Side-chain replacements in a nanobody modelled against RelE

The starting design is a 116-residue nanobody that sits against a helical face and a neighbouring strand of RelE, the mRNA-degrading toxin of the bacterial RelBE toxin-antitoxin system. All structures and binding effects described here are computed, not measured.

Target sequence: MSFEIIAIDEFQKELKKLLKKYPSLKEEIFQLGNSLMENPKQGKPIGKDCYKIRLQIKSKGKGKSSGGRIITHVFFSGQTVFLLTIYDKSEKENISEVRINELLKKLKI

Starting nanobody: QLQLVESGGGLVQAGGSMRLSCAASGSISGFGVGWHRQAPGKQRELVAAILGGLTIYDDSVKGRFTISRDNTKNTVYLQMNSLKVEDTAVYYCARTTGSASGEVYWGQGTQVTVSS

The predicted pose of the binder on its target:
């Protein structure tokens, strides 16, 4: 049984910024959404049914890679994976528990 | 096995418009959908996609192309305006499978040729 994928406003805003810097990321997001429908628990569990997924992000024009991170929340009873936020690891090492809680409060479950 | 059939491609003058359609043999509701293109000698690239309330466009087509879907007709569209010679490519419709292997259903492709 497949999970539905929903990107919240925060995720959409942050992705828009990253896509300007890393155009190749759009394919990675499409494929990740595809795989999450059957494998909702991807990445490192970080509590509260949230997961941290590692992505590779290629630098524009130089072939350099950087690490991208996506935070998800899996709503099992509603068979939904929420894409909460996305960030470039070179700009942010970790996301705080406080921030995760703030994002979770934005879900309309 | 889901079948995807593209239509609406052809020859168009630069500055013109064209609408691509993709008819699915089964449901597209709840799945991600997209359009990719492949120009001669180039890799296939994502042009536009809809995934979970998220709409993604390649920067080169933003503001000119619009992806849409009609779940009741199991059809995906790509409205292409202000076409440029650089938009010449085979356009492929795609739907996510939800497979752990990362497979995507692909259509056969439809040729779009933009003349100057």

Numbering is sequential along each chain rather than by an antibody scheme. The nanobody's CDR2 lies over target Ala7, Gln12, Leu15, Lys26 and Ile29, while its CDR3 backbone hydrogen-bonds to target Asn34. CDR1 touches target Met37, and framework residues help cover target Lys26 and Phe30. Each round modifies the template, meaning the best nanobody so far, and is compared with it.

Round 1 tests D58Y/T97Q. Binder Asp58 forms a salt bridge with target Lys26, and binder Thr97 makes a backbone hydrogen bond to target Asn34. The result is a large predicted loss. The variant cannot be placed reliably on RelE, so contacts offer no explanation and neither replacement can be singled out.

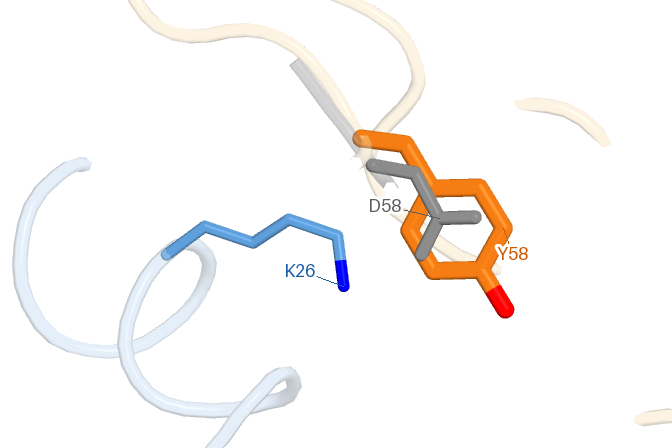
D58Y beside target Lys26, with the old side chain in gray, the new one in orange and the target in blue. Here and below, any dashes link polar atoms that lie close in one sampled model; a bond that most other predictions lack is treated as absent in the text.

Round 2 makes I56M in CDR2, where isoleucine rests against target Lys26 and Ile29. This is expected to help, and the variant becomes the template. Methionine keeps both partners and adds target Leu15, probably because its longer, flexible chain reaches further across the hydrophobic patch. Binder Leu51 and Gly53 also gain contacts.

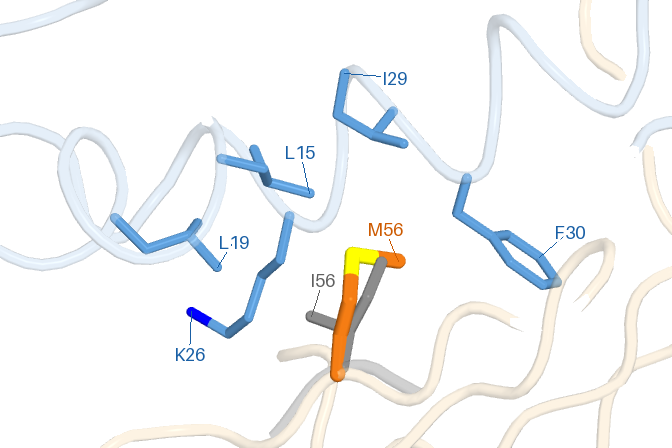
I56M with target Leu15, Leu19, Lys26, Ile29 and Phe30.

In round 3, L51V/G53N alters a leucine touching target Ile5, Ile29 and Gly33 and a glycine whose backbone bonds to target Gln12. The pair comes out ahead in the prediction and is kept. Binder Val51 meets target Ile5 and Phe30, while Asn53 lies against target Ile6 and hydrogen-bonds to the backbone of Ile5 and Ala7. Binder Gly52 loses its bond to target Ala7. A better fit along the strand may explain the gain, although the replacements are not tested separately.

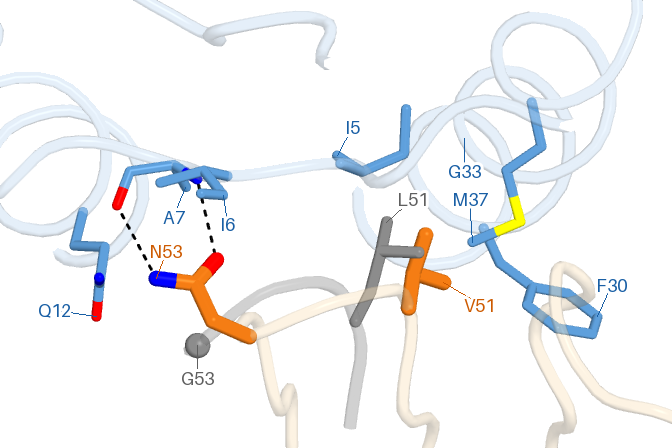
L51V/G53N with target Ile5, Ile6, Ala7, Gln12 and Phe30.

Round 4 introduces G32W at a CDR1 glycine that only grazes target Phe30 and Asn34. It is predicted to weaken binding greatly. Tryptophan reaches target Ile5, Ile29, Phe30 and Gly33, but binder Val51 and Asn53 lose their packing against target Phe30 and Ile6, respectively. The bulky ring seems to crowd CDR2.

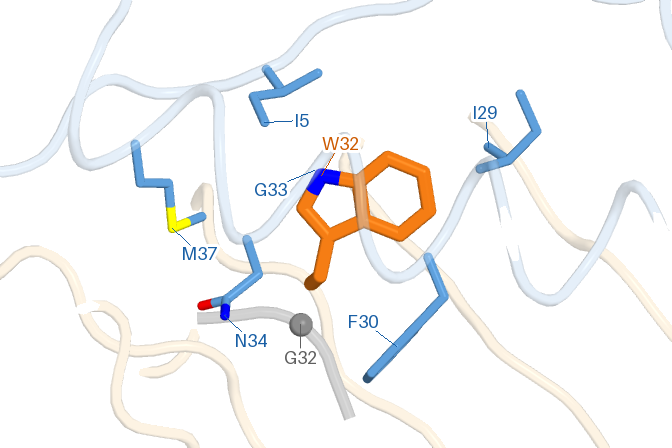
G32W among target Ile5, Ile29, Phe30 and Gly33.

Round 5 tries G32P at the same lightly engaged glycine. This variant outperforms the template in silico and replaces it. Proline settles against target Phe30 and Gly33, suggesting that a compact ring fills the space without displacing its neighbours. It may also stiffen the loop.

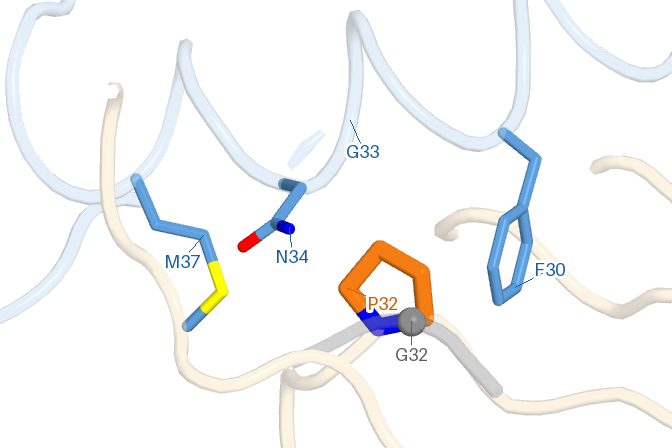
G32P with target Phe30, Gly33, Asn34 and Met37.

Round 6 combines F31V/G52Q. Binder Phe31 leans on target Met37, and Gly52 has marginal contact with target Ile5. The combination is expected to hurt. Glutamine packs against target Ile5 and Ile6, but valine scarcely reaches Met37, binder Asn53 loses its packing against target Ile6, and CDR3 gives up backbone bonds to target Asn34. These losses plausibly outweigh the new packing, with either replacement possibly responsible.

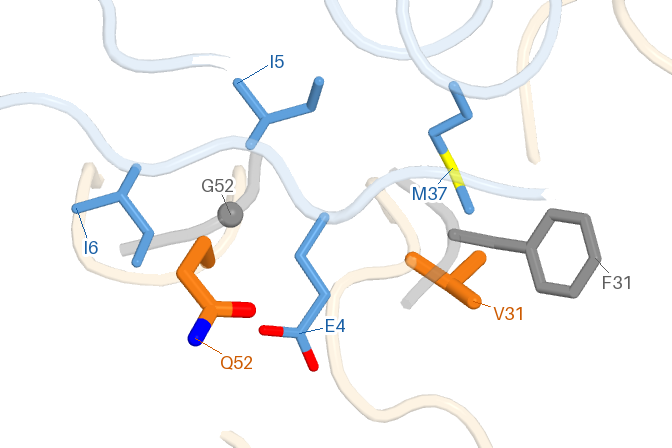
F31V/G52Q with target Glu4, Ile5, Ile6 and Met37.

Round 7 applies L54M/T96G. Binder Leu54 contacts target Ala7, Phe11, Gln12 and Leu15, and Thr96 contacts target Phe30 and Asn34. The pair is predicted to strengthen binding and is carried forward. Methionine exchanges target Leu15 for Ile29 and Leu83, glycine retains only faint contact, and binder Pro32 and Met56 add target Asn34 and Leu19, respectively. Binder Ser99 loses its bonds to target Asn34. Deeper hydrophobic reach, extra room beside the helix, or both could account for the improvement.

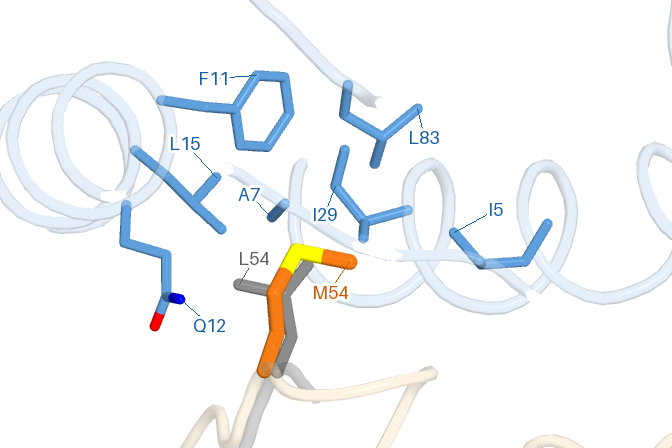
L54M with target Ala7, Phe11, Gln12, Leu15, Ile29 and Leu83.

Round 8 places V104Y in CDR3, where valine just brushes target Phe30, Gln31 and Asn34. Predicted binding is essentially unchanged, and the template stays. Tyrosine packs more fully against those residues, so added contact here does not translate into an advantage.

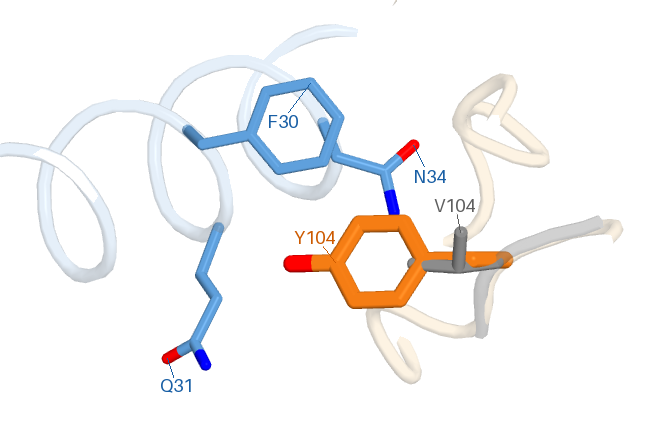
V104Y beside target Phe30, Gln31 and Asn34.

In round 9, D58L replaces the aspartate paired with target Lys26. The variant comes out level in the prediction and is not adopted. Leucine still lies against the lysine but cannot form a salt bridge. The charge pair therefore appears dispensable, and its removal alone is unlikely to explain round 1.

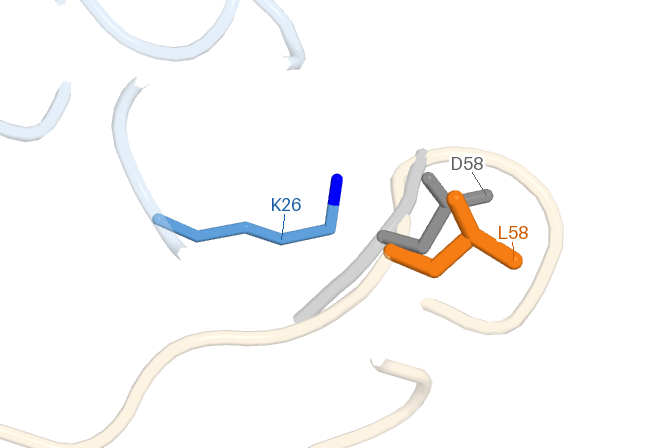
D58L beside target Lys26.

Round 10 tests G30R at a CDR1 glycine that skims target Met37. There is no appreciable predicted gain or loss, so glycine remains. Arginine hydrogen-bonds to the backbone of target Ser2 and touches Glu4, contacts that may be too peripheral to matter.

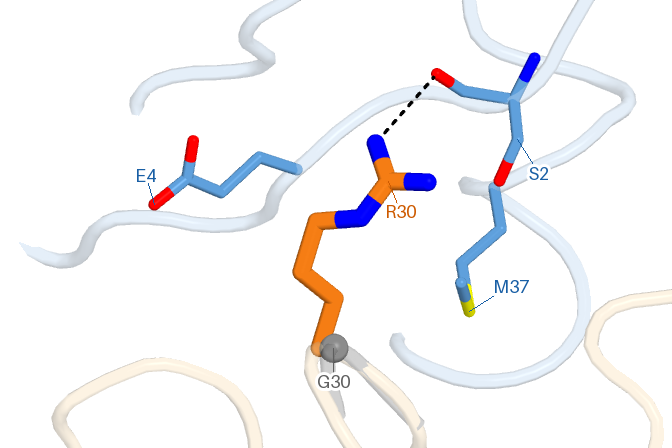
G30R with target Ser2, Glu4 and Met37.

Round 11 makes P32W/V51Y. Binder Pro32 covers target Phe30, Gly33 and Asn34, and Val51 also touches that phenylalanine. The variant falls far behind in the prediction. No dependable binding arrangement emerges. Crowding by the aromatic rings would be consistent with round 4, but the tyrosine's share is unknown.

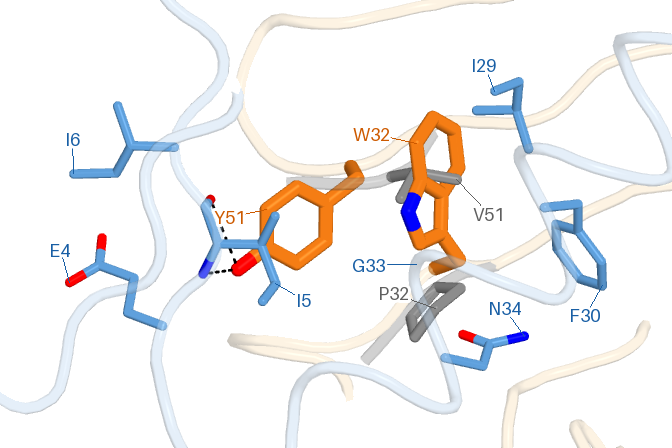
P32W/V51Y with target Ile5, Ile29, Phe30, Gly33 and Asn34.

Round 12 introduces M56W where methionine spans target Leu15, Leu19, Lys26 and Ile29. It underperforms severely in silico. Tryptophan retains only Ile29, and binder Met54 loses target Ile29 and Leu83. The broad, rigid indole probably fits this patch poorly and disturbs its neighbour.

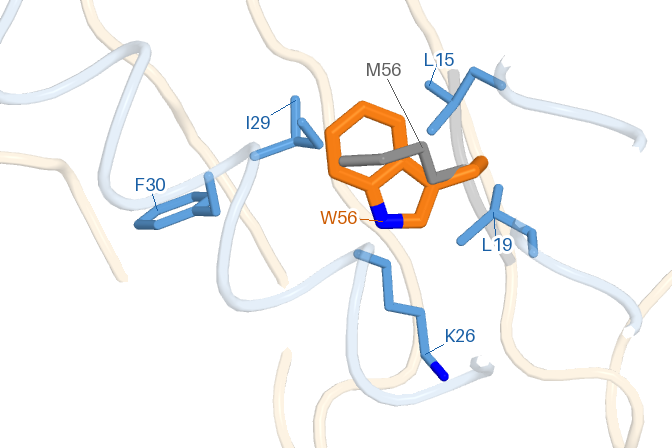
M56W with target Leu15, Leu19, Lys26, Ile29 and Phe30.

In round 13, F31Y/G96N changes the phenylalanine on target Met37 and the glycine near target Phe30 and Asn34. A predicted loss follows. Tyrosine keeps Met37, and asparagine packs against Asn34 and bonds to its backbone. However, binder Glu103 loses its backbone bond to that residue, and binder Met54 loses target Ile29. A side chain at position 96 may shift the interface, although an effect of the tyrosine cannot be excluded.

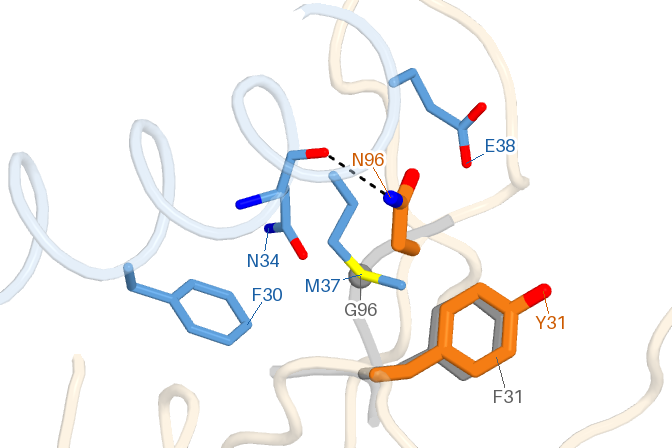
F31Y/G96N with target Phe30, Asn34, Met37 and Glu38.

Round 14 tries M56Y, again replacing the methionine across target Leu15, Leu19, Lys26 and Ile29. The predicted effect is neutral, and methionine is retained. Tyrosine keeps all but Leu15 and hydrogen-bonds to the backbone of target Lys26 and Phe30. The site thus appears to accept an aromatic ring, pointing to size or shape as tryptophan's problem.

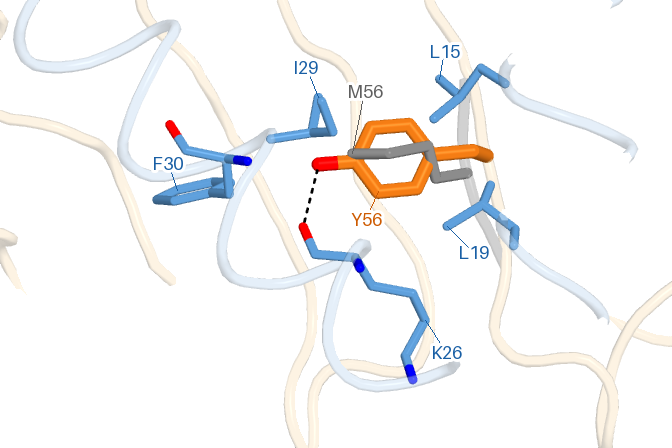
M56Y with target Leu15, Leu19, Lys26, Ile29 and Phe30.

Round 15 combines G96K/G102A in CDR3. Binder Gly96 lightly touches target Phe30 and Asn34, and the Gly102 backbone bonds to the latter. Together the replacements are predicted to weaken binding. Lysine gains packing and a backbone bond with target Asn34, but alanine has no stable contact. Binder Thr97 loses its bond to target Asn34, and Met54 loses target Ile29 and Leu83. As in round 13, added side chains may distort the loop, though neither replacement is isolated.

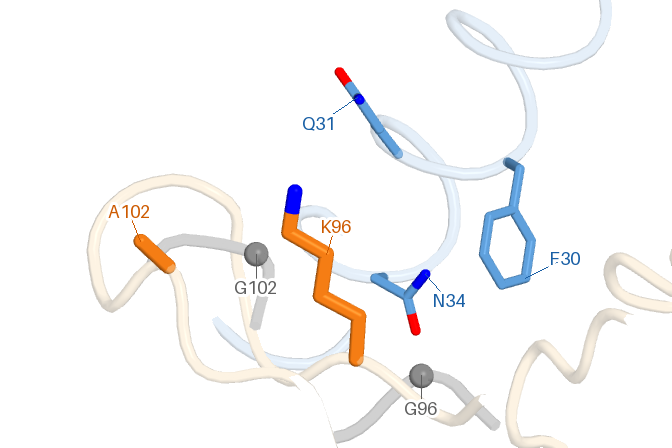
G96K/G102A with target Phe30, Gln31 and Asn34.

Round 16 makes G30N at the glycine bordering target Met37. It is expected neither to help nor to hurt, and is not kept. Asparagine only grazes target Glu4 and Met37, consistent with a tolerant position at the rim.

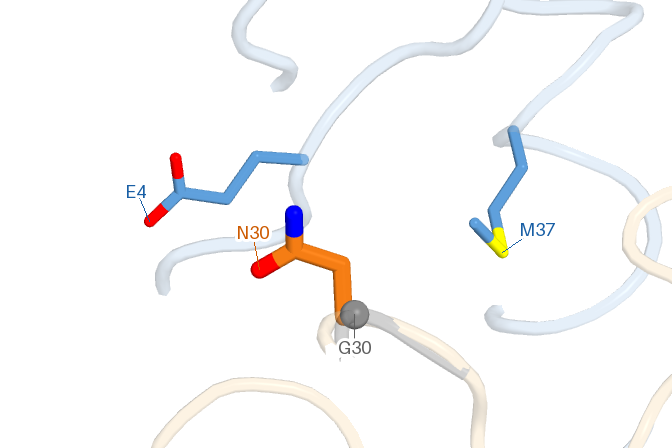
G30N with target Glu4 and Met37.

The best design overall carries G32P/L51V/G53N/L54M/I56M/T96G. It comes out far ahead of the starting nanobody in the prediction, and its interface is modelled with confidence.

Final sequence: QLQLVESGGGLVQAGGSMRLSCAASGSISGFPVGWHRQAPGKQRELVAAIVGNMTMYDDSVKGRFTISRDNTKNTVYLQMNSLKVEDTAVYYCARGTGSASGEVYWGQGTQVTVSS

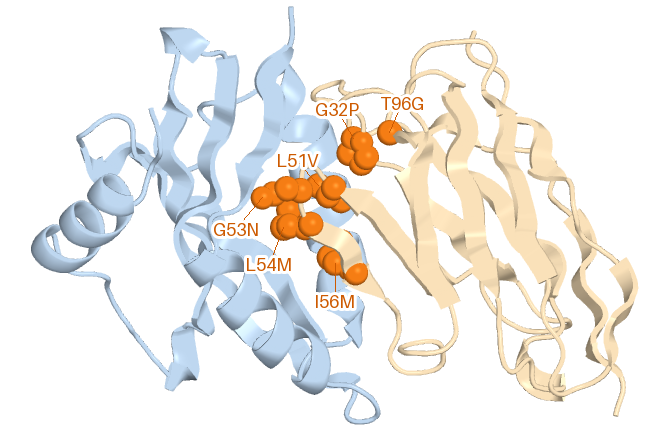
The final complex, with RelE in pale blue, the nanobody in pale orange and side chains differing from the start as orange spheres.

Against this face of RelE, the predictions favor long, adaptable hydrophobic side chains in CDR2. Binder Met54 reaches target Phe11, Ile29 and Leu83, while Met56 covers target Leu15, Leu19, Lys26 and Ile29, with tyrosine an equal alternative at 56. They also favor compact residues around target Phe30, namely binder Pro32 and Val51. The best design pairs binder Asn53 with the target strand, keeps Phe31 on target Met37, and presents CDR3 backbone to target Asn34 with glycines at 96 and 102. Support for binder positions 31, 51, 53, 54, 96 and 102 comes only from paired replacements.

The predictions disfavor tryptophan at binder positions 32 and 56 and, less certainly, side chains in place of those CDR3 glycines. Extra contacts from binder positions 30 and 104 bring no expected benefit, and position 58 accepts leucine as readily as aspartate. Overall, the models prefer side chains that fill the available space while leaving neighbouring packing intact.